Researcher: What surface does this nanobody cover on its target, alkyl hydroperoxide reductase subunit F from Gammaproteobacteria?

Target: MLDANLKTQLTAYLERVTRPIQINASIDESAGSREMLDLLEDLVLLSDKISLDIHRDDNQRKPSFALTTPGQDISLRFAGLPMGHEFTSLVLALLQVVATRPRPPPS

Starting nanobody: QVQLVETGGGLVQAGGSLRLSCAASGNISSIYIMGWFRQAPGKQRELVAAIYRGGGLEYADSVKGRFTISRDNTKGSVYLQMNSLKPEDTAVYYCAASDYGYSFSDYVYWGRGTQVTVSS

Modeller: It covers one face of a helix and the strand edge beside it. The target's helix presents R34, L37, E41, V44 and L45, its strands supply I27 and L52 through H55, and its loops add E29, R56 and D57. Numbering is sequential along each chain, with no antibody scheme. Every structure and outcome here comes from computation, not laboratory measurement.

Researcher: Binder L57, in CDR2, forms backbone hydrogen bonds with target L52 and I54, while S105, in CDR3, hydrogen-bonds to and rests against target E29. Any binding penalty from L57F with S105K?

Modeller: Yes, a predicted penalty, so the starting design remains the incumbent, our best so far. F57 keeps the backbone pairing. K105 still touches target E29 but loses the hydrogen bond and forms no salt bridge, which may account for some of the cost.

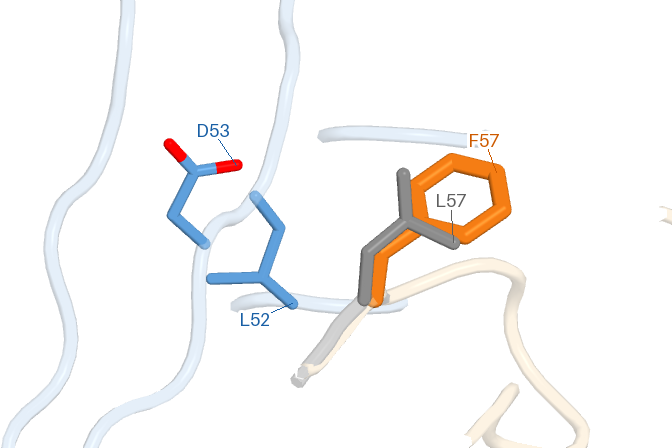
L57F near target L52 and D53, with the old side chain gray, the new one orange and target residues blue. Throughout, dashed lines are the polar contacts of just the one model drawn; the description keeps to bonds found in a majority of the models.

Researcher: Binder Y102 grazes target R34, and F104 packs against target I27, S33, R34 and L37. Would L57M, Y102R and F104K make a stronger or weaker binder?

Modeller: Much weaker, by prediction, with no reliable placement on the target. Two new positive charges near target R34, one replacing a ring on a largely hydrophobic patch, are plausible causes.

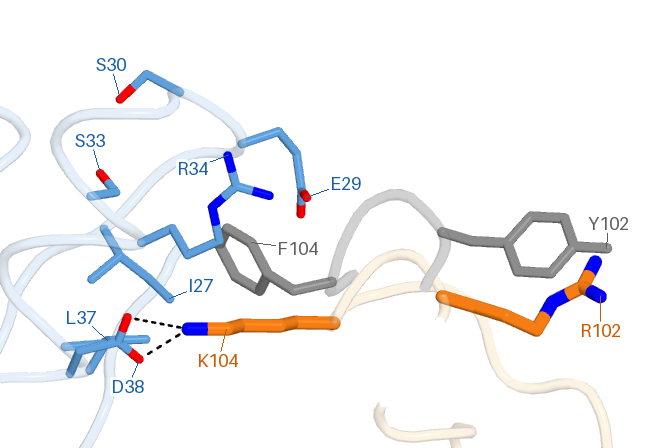
F104K and Y102R near target I27, R34 and L37.

Researcher: Binder G54, in CDR2, only brushes target E41 and V44. Would you keep or drop a design combining G54R with Y102P?

Modeller: Keep it; predicted binding improves, and it becomes the incumbent. R54 lies against target E41 and L45, makes a backbone hydrogen bond to E41 and forms a salt bridge with D42. P102 settles onto target I27 and L37 and gains a backbone hydrogen bond to R56. Meanwhile, binder F104 leaves target I27, and binder Y52 and E58 lose a hydrogen bond and packing, respectively, with target R56. Arginine suits the acidic helix and proline the hydrophobic patch, but their contributions cannot be separated.

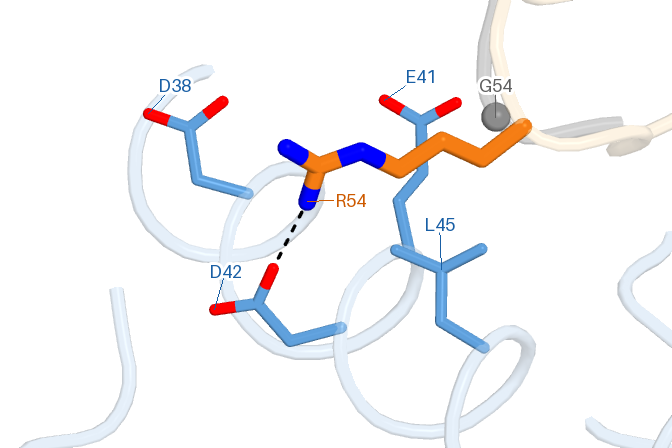
G54R near target E41, D42 and L45.

Researcher: Now binder Y52, in CDR2, packs against target I54, and S103 hydrogen-bonds to target E29. Any penalty from Y52G, L57N and S103A?

Modeller: Yes, a large one is predicted, and the binding mode becomes uncertain. Glycine removes the packing ring and alanine the hydroxyl, so two side-chain contacts probably go together.

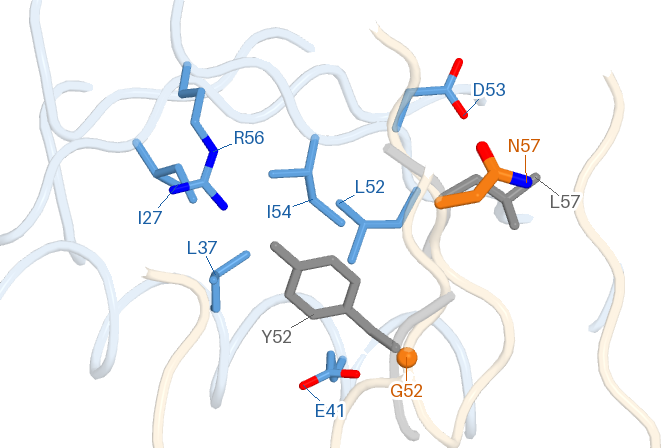
Y52G and L57N, laid onto the incumbent's pose, near target L52, I54 and R56.

Researcher: Binder E58, in CDR2, touches target I54 and forms a salt bridge with R56, while P102 sits on target I27 and L37. Stronger or weaker with E58G and P102Y?

Modeller: Far weaker in the prediction, with no dependable pose. The starting design accommodates tyrosine at 102, which casts suspicion on the loss of the acid at 58, though the surroundings have changed too.

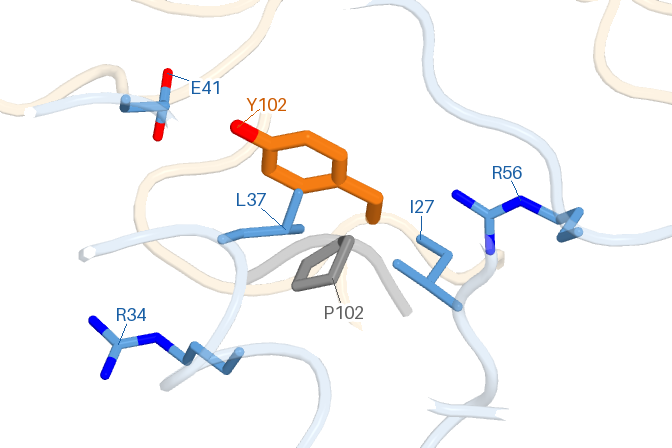
P102Y, laid onto the incumbent's pose, near target I27, L37 and R56.

Researcher: Binder Y32, in CDR1, packs against and hydrogen-bonds to target E41, beside binder R54 and its salt bridge. Keep or drop Y32K, R54W and L57Y?

Modeller: Drop them; predicted binding suffers badly, and no trustworthy complex emerges. Lysine could in principle pair with target E41, but tryptophan gives up a charge suited to that helix and adds rigid bulk.

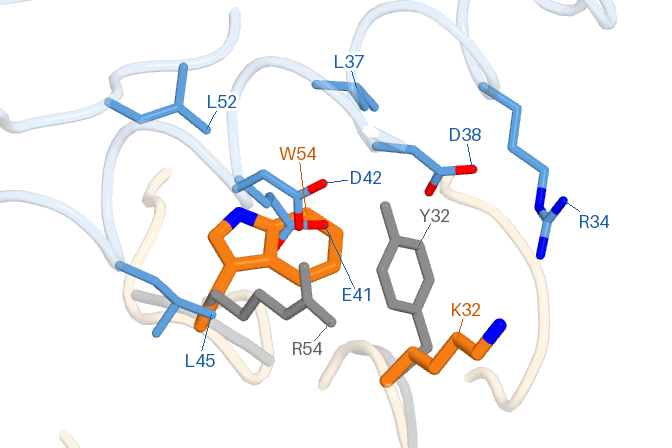
R54W and Y32K, laid onto the incumbent's pose, near target E41, D42 and L45.

Researcher: Binder F104 now rests against target R56, Y52 against I54, and R54 against the helix. Any penalty from Y52D, R54V and F104L?

Modeller: Yes, a severe predicted penalty, with the placement left uncertain. Aspartate puts a charge beside hydrophobic target I54, and valine lacks arginine's reach and charge. Either could be responsible, and the leucine cannot be judged in this company.

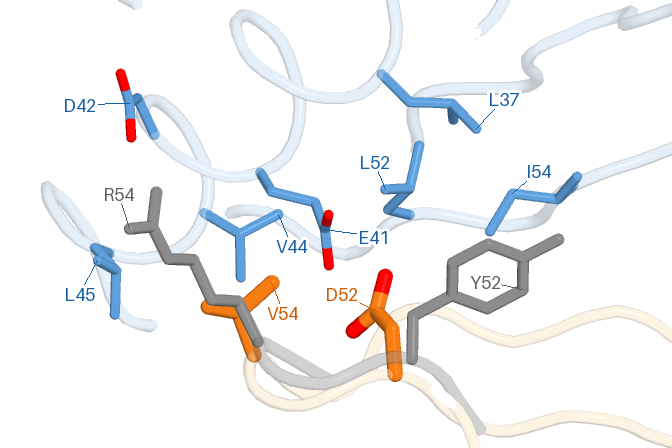
R54V and Y52D, laid onto the incumbent's pose, near target E41, L45 and I54.

Researcher: Binder R53, in CDR2, barely reaches target E41, while E58 and F104 both meet target R56. Stronger or weaker with R53I, E58Y and F104W?

Modeller: The expectation is much weaker, without a convincing pose. Aromatic rings can stack on arginine, but they cannot reproduce the salt bridge to target R56. Isoleucine also removes a positive charge near the acidic helix.

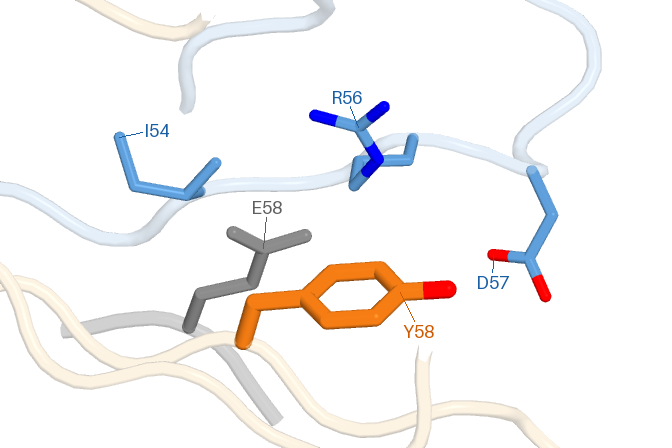
E58Y near target I54, R56 and D57.

Researcher: Binder Y52 and L57 both meet target I54, through packing and backbone pairing respectively. Keep or drop Y52L with L57A?

Modeller: Drop it; modelled binding falls sharply and the pose is unreliable. Both positions stay nonpolar, so hydrophobicity alone seems insufficient. Tyrosine's shape may matter, or leucine at 57 may help hold the pairing strand in place.

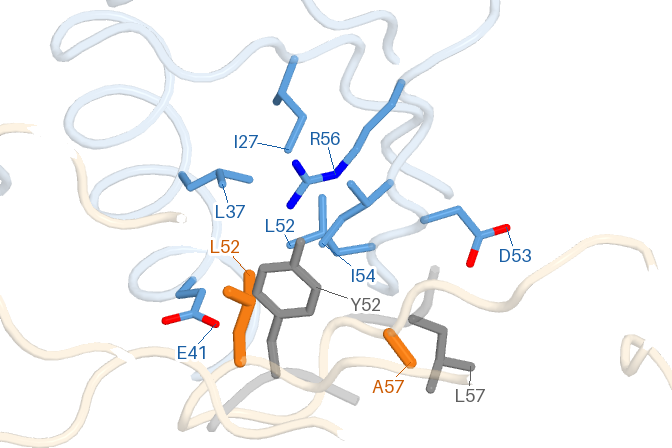
Y52L and L57A near target L37, L52 and I54.

Researcher: Binder Y32 and R54 both contact target E41, and Y52 contacts target I54. Any penalty from Y32G, Y52D and R54Y?

Modeller: Yes, a heavy one is computed, again with no credible docking. Two tyrosine rings and a positive charge disappear while an acid arrives near target E41, and the new tyrosine apparently cannot compensate.

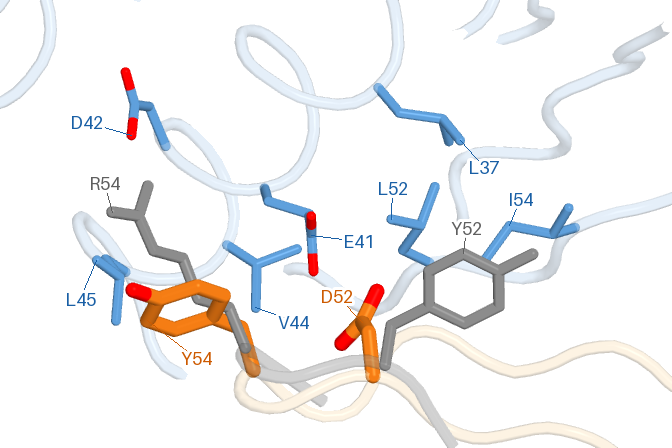
R54Y and Y52D, laid onto the incumbent's pose, near target E41, L45 and I54.

Researcher: Binder Y100, in CDR3, packs against target R34 and makes a backbone hydrogen bond with it. Y32 holds target E41, and P102 covers I27 and L37. Stronger or weaker with Y32H, Y100D and P102W?

Modeller: Predicted to be far weaker. H32 keeps the hydrogen bond to target E41 but loses the packing, and D100 trades its contacts for a salt bridge with R34. W102 lies on target R34 and L37, keeping the backbone bond to R56 but leaving I27. Binder Y52 and E58 even recover their lost contacts with target R56. Tryptophan may fit less well than compact proline, but the contacts do not explain so large a fall.

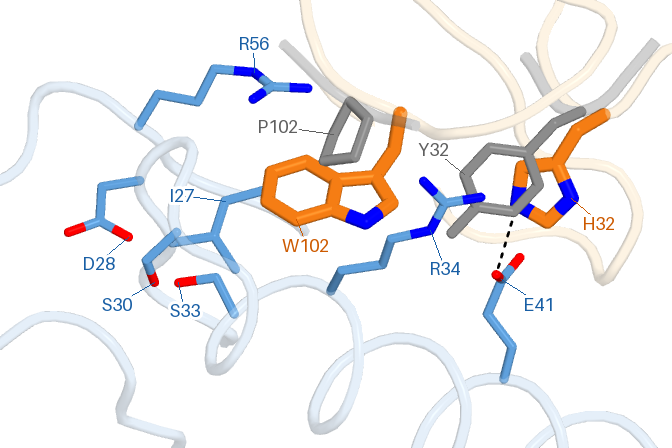
P102W and Y32H near target I27, R34 and E41.

Researcher: Binder I33, in CDR1, has no steady target contact, whereas Y100 meets target R34 and F104 meets R56. Keep or drop I33P, Y100D and F104L?

Modeller: Keep them; predicted binding improves, making this the incumbent. P33 still has no steady contact, and D100 keeps the backbone bond to target R34 without the packing. L104 stays against target R56 and adds a backbone hydrogen bond to E29. Binder Y52 regains its hydrogen bond to target R56, and E58 its packing there, while binder Y32 lets go of target E41 and binder R54 loses its bridge to D42.

The loops may simply seat better, though no single substitution can take the credit. Y100D and F104L each also appear in a much poorer design, so the accompanying changes matter.

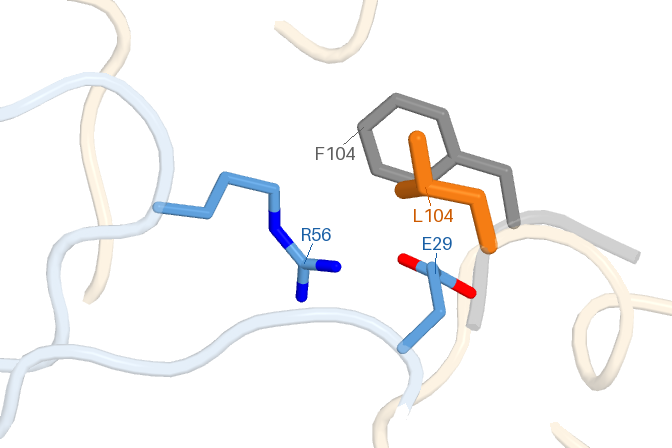
F104L near target E29 and R56.

Researcher: Binder Y52, E58 and L104 now all contact target R56. Any penalty from Y52Q, E58F and L104N?

Modeller: Yes, a large predicted one, and the complex is no longer placed with confidence. The ring, salt bridge and leucine packing around target R56 are all removed, which probably dismantles that cluster.

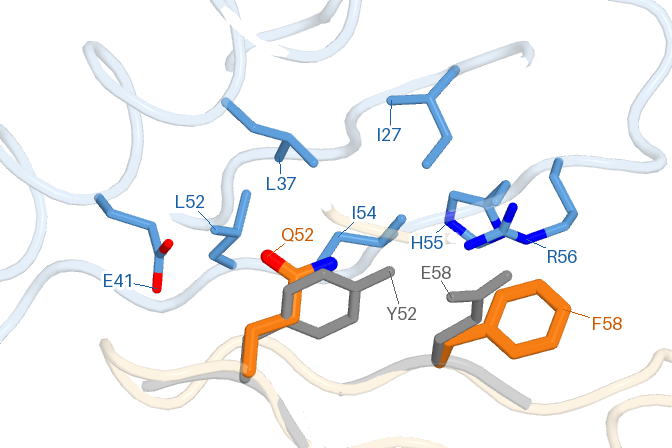
Y52Q and E58F, laid onto the incumbent's pose, near target I54, H55 and R56.

Researcher: Binder G56 lightly touches target L52 and I54, next to the backbone pairing of binder L57. Stronger or weaker with G56W and L57Y?

Modeller: Much weaker is the prediction, with no secure pose. Backbone pairing requires close approach, which two large rings may obstruct. Glycine may also permit a loop shape that tryptophan resists.

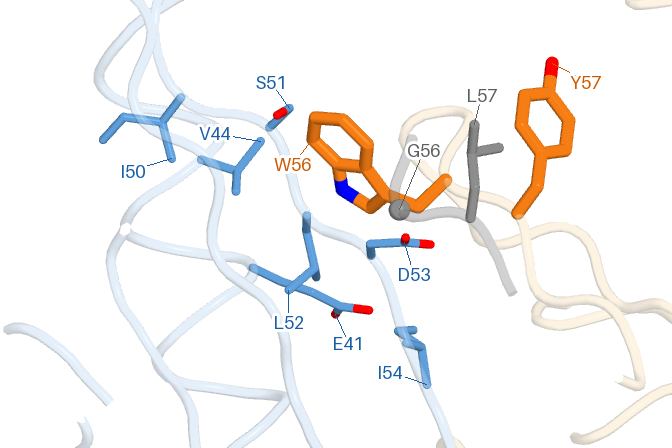
G56W and L57Y near target L52, D53 and I54.

Researcher: Binder Y52 packs against target I54 and hydrogen-bonds to R56, while D100 has a backbone bond to target R34. Keep or drop Y52R with D100K?

Modeller: Drop it; predicted binding suffers greatly. R52 still touches target I54 and gains a salt bridge with E41, but loses the bond to R56. K100 has no steady contact, perhaps repelled by target R34. Binder R54 loses its backbone bond to target E41, and binder D61 comes close to the like-charged target D57. One new salt bridge seems a poor exchange for all that.

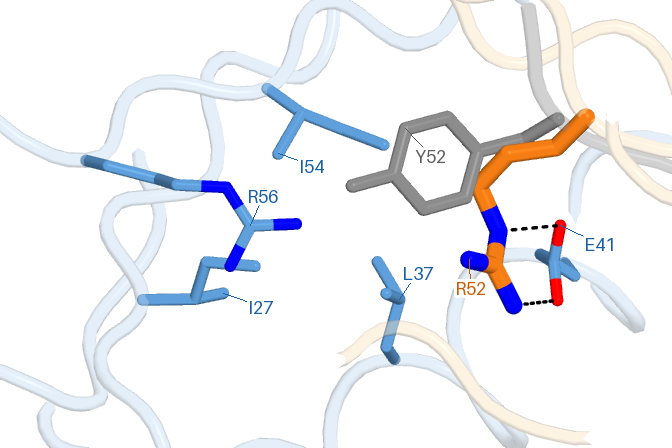
Y52R near target E41, I54 and R56.

Researcher: Binder D106, in CDR3, skims target R34, L57 pairs with the target strand, and E58 bridges to target R56. Any penalty from L57Q, E58D and D106F?

Modeller: Yes, a large one is expected, and the pose is in doubt. Aspartate keeps the charge at 58 but may be too short for target R56. The other two substitutions could equally contribute.

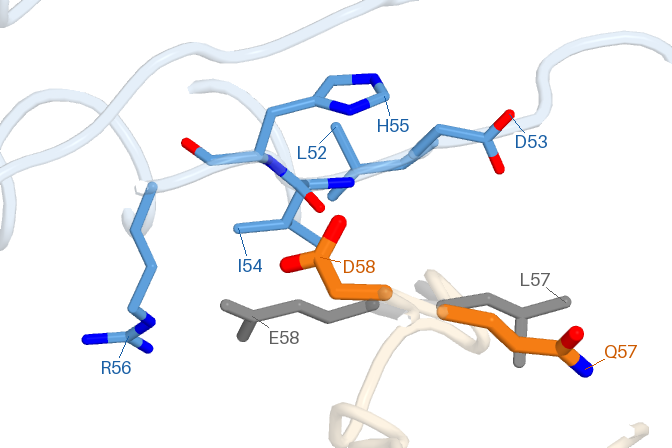
E58D and L57Q, laid onto the incumbent's pose, near target I54, H55 and R56.

Researcher: Which design is best overall?

Modeller: The one carrying I33P, G54R, Y100D, Y102P and F104L. It is predicted to bind far better than the start, with moderate confidence in the interface.

Final nanobody: QVQLVETGGGLVQAGGSLRLSCAASGNISSIYPMGWFRQAPGKQRELVAAIYRRGGLEYADSVKGRFTISRDNTKGSVYLQMNSLKPEDTAVYYCAASDDGPSLSDYVYWGRGTQVTVSS

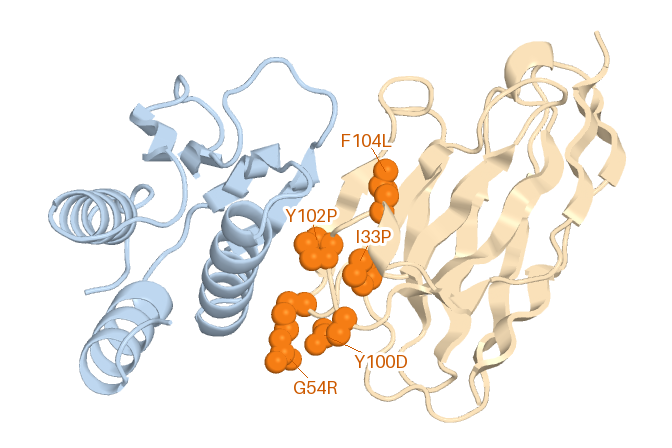
The final complex, with the target pale blue, the binder pale orange and side chains that differ from the start as orange spheres.

Researcher: What does this target want from a binder?

Modeller: The predictions favor a CDR2 that pairs with the target's strand edge through binder L57, with tyrosine at 52 and glutamate at 58 engaging target I54 and R56. On the helix, they favor a long, positive side chain at binder 54, lying across target E41, V44 and L45, with binder R53 adding a backbone bond to E41. Framework K64 also hydrogen-bonds to target H55.

In CDR3, they favor compact proline at 102 against target R34 and L37, leucine at 104 against target R56, and a serine hydroxyl at 103 for target E29. Binder D100 and P102 add backbone bonds to target R34 and R56, respectively.

They disfavor bulky rings at binder 56 and 57, positive charges near target R34, and replacing binder Y52, R54, L57 or E58. Every design combines substitutions, so each of these preferences is an inference.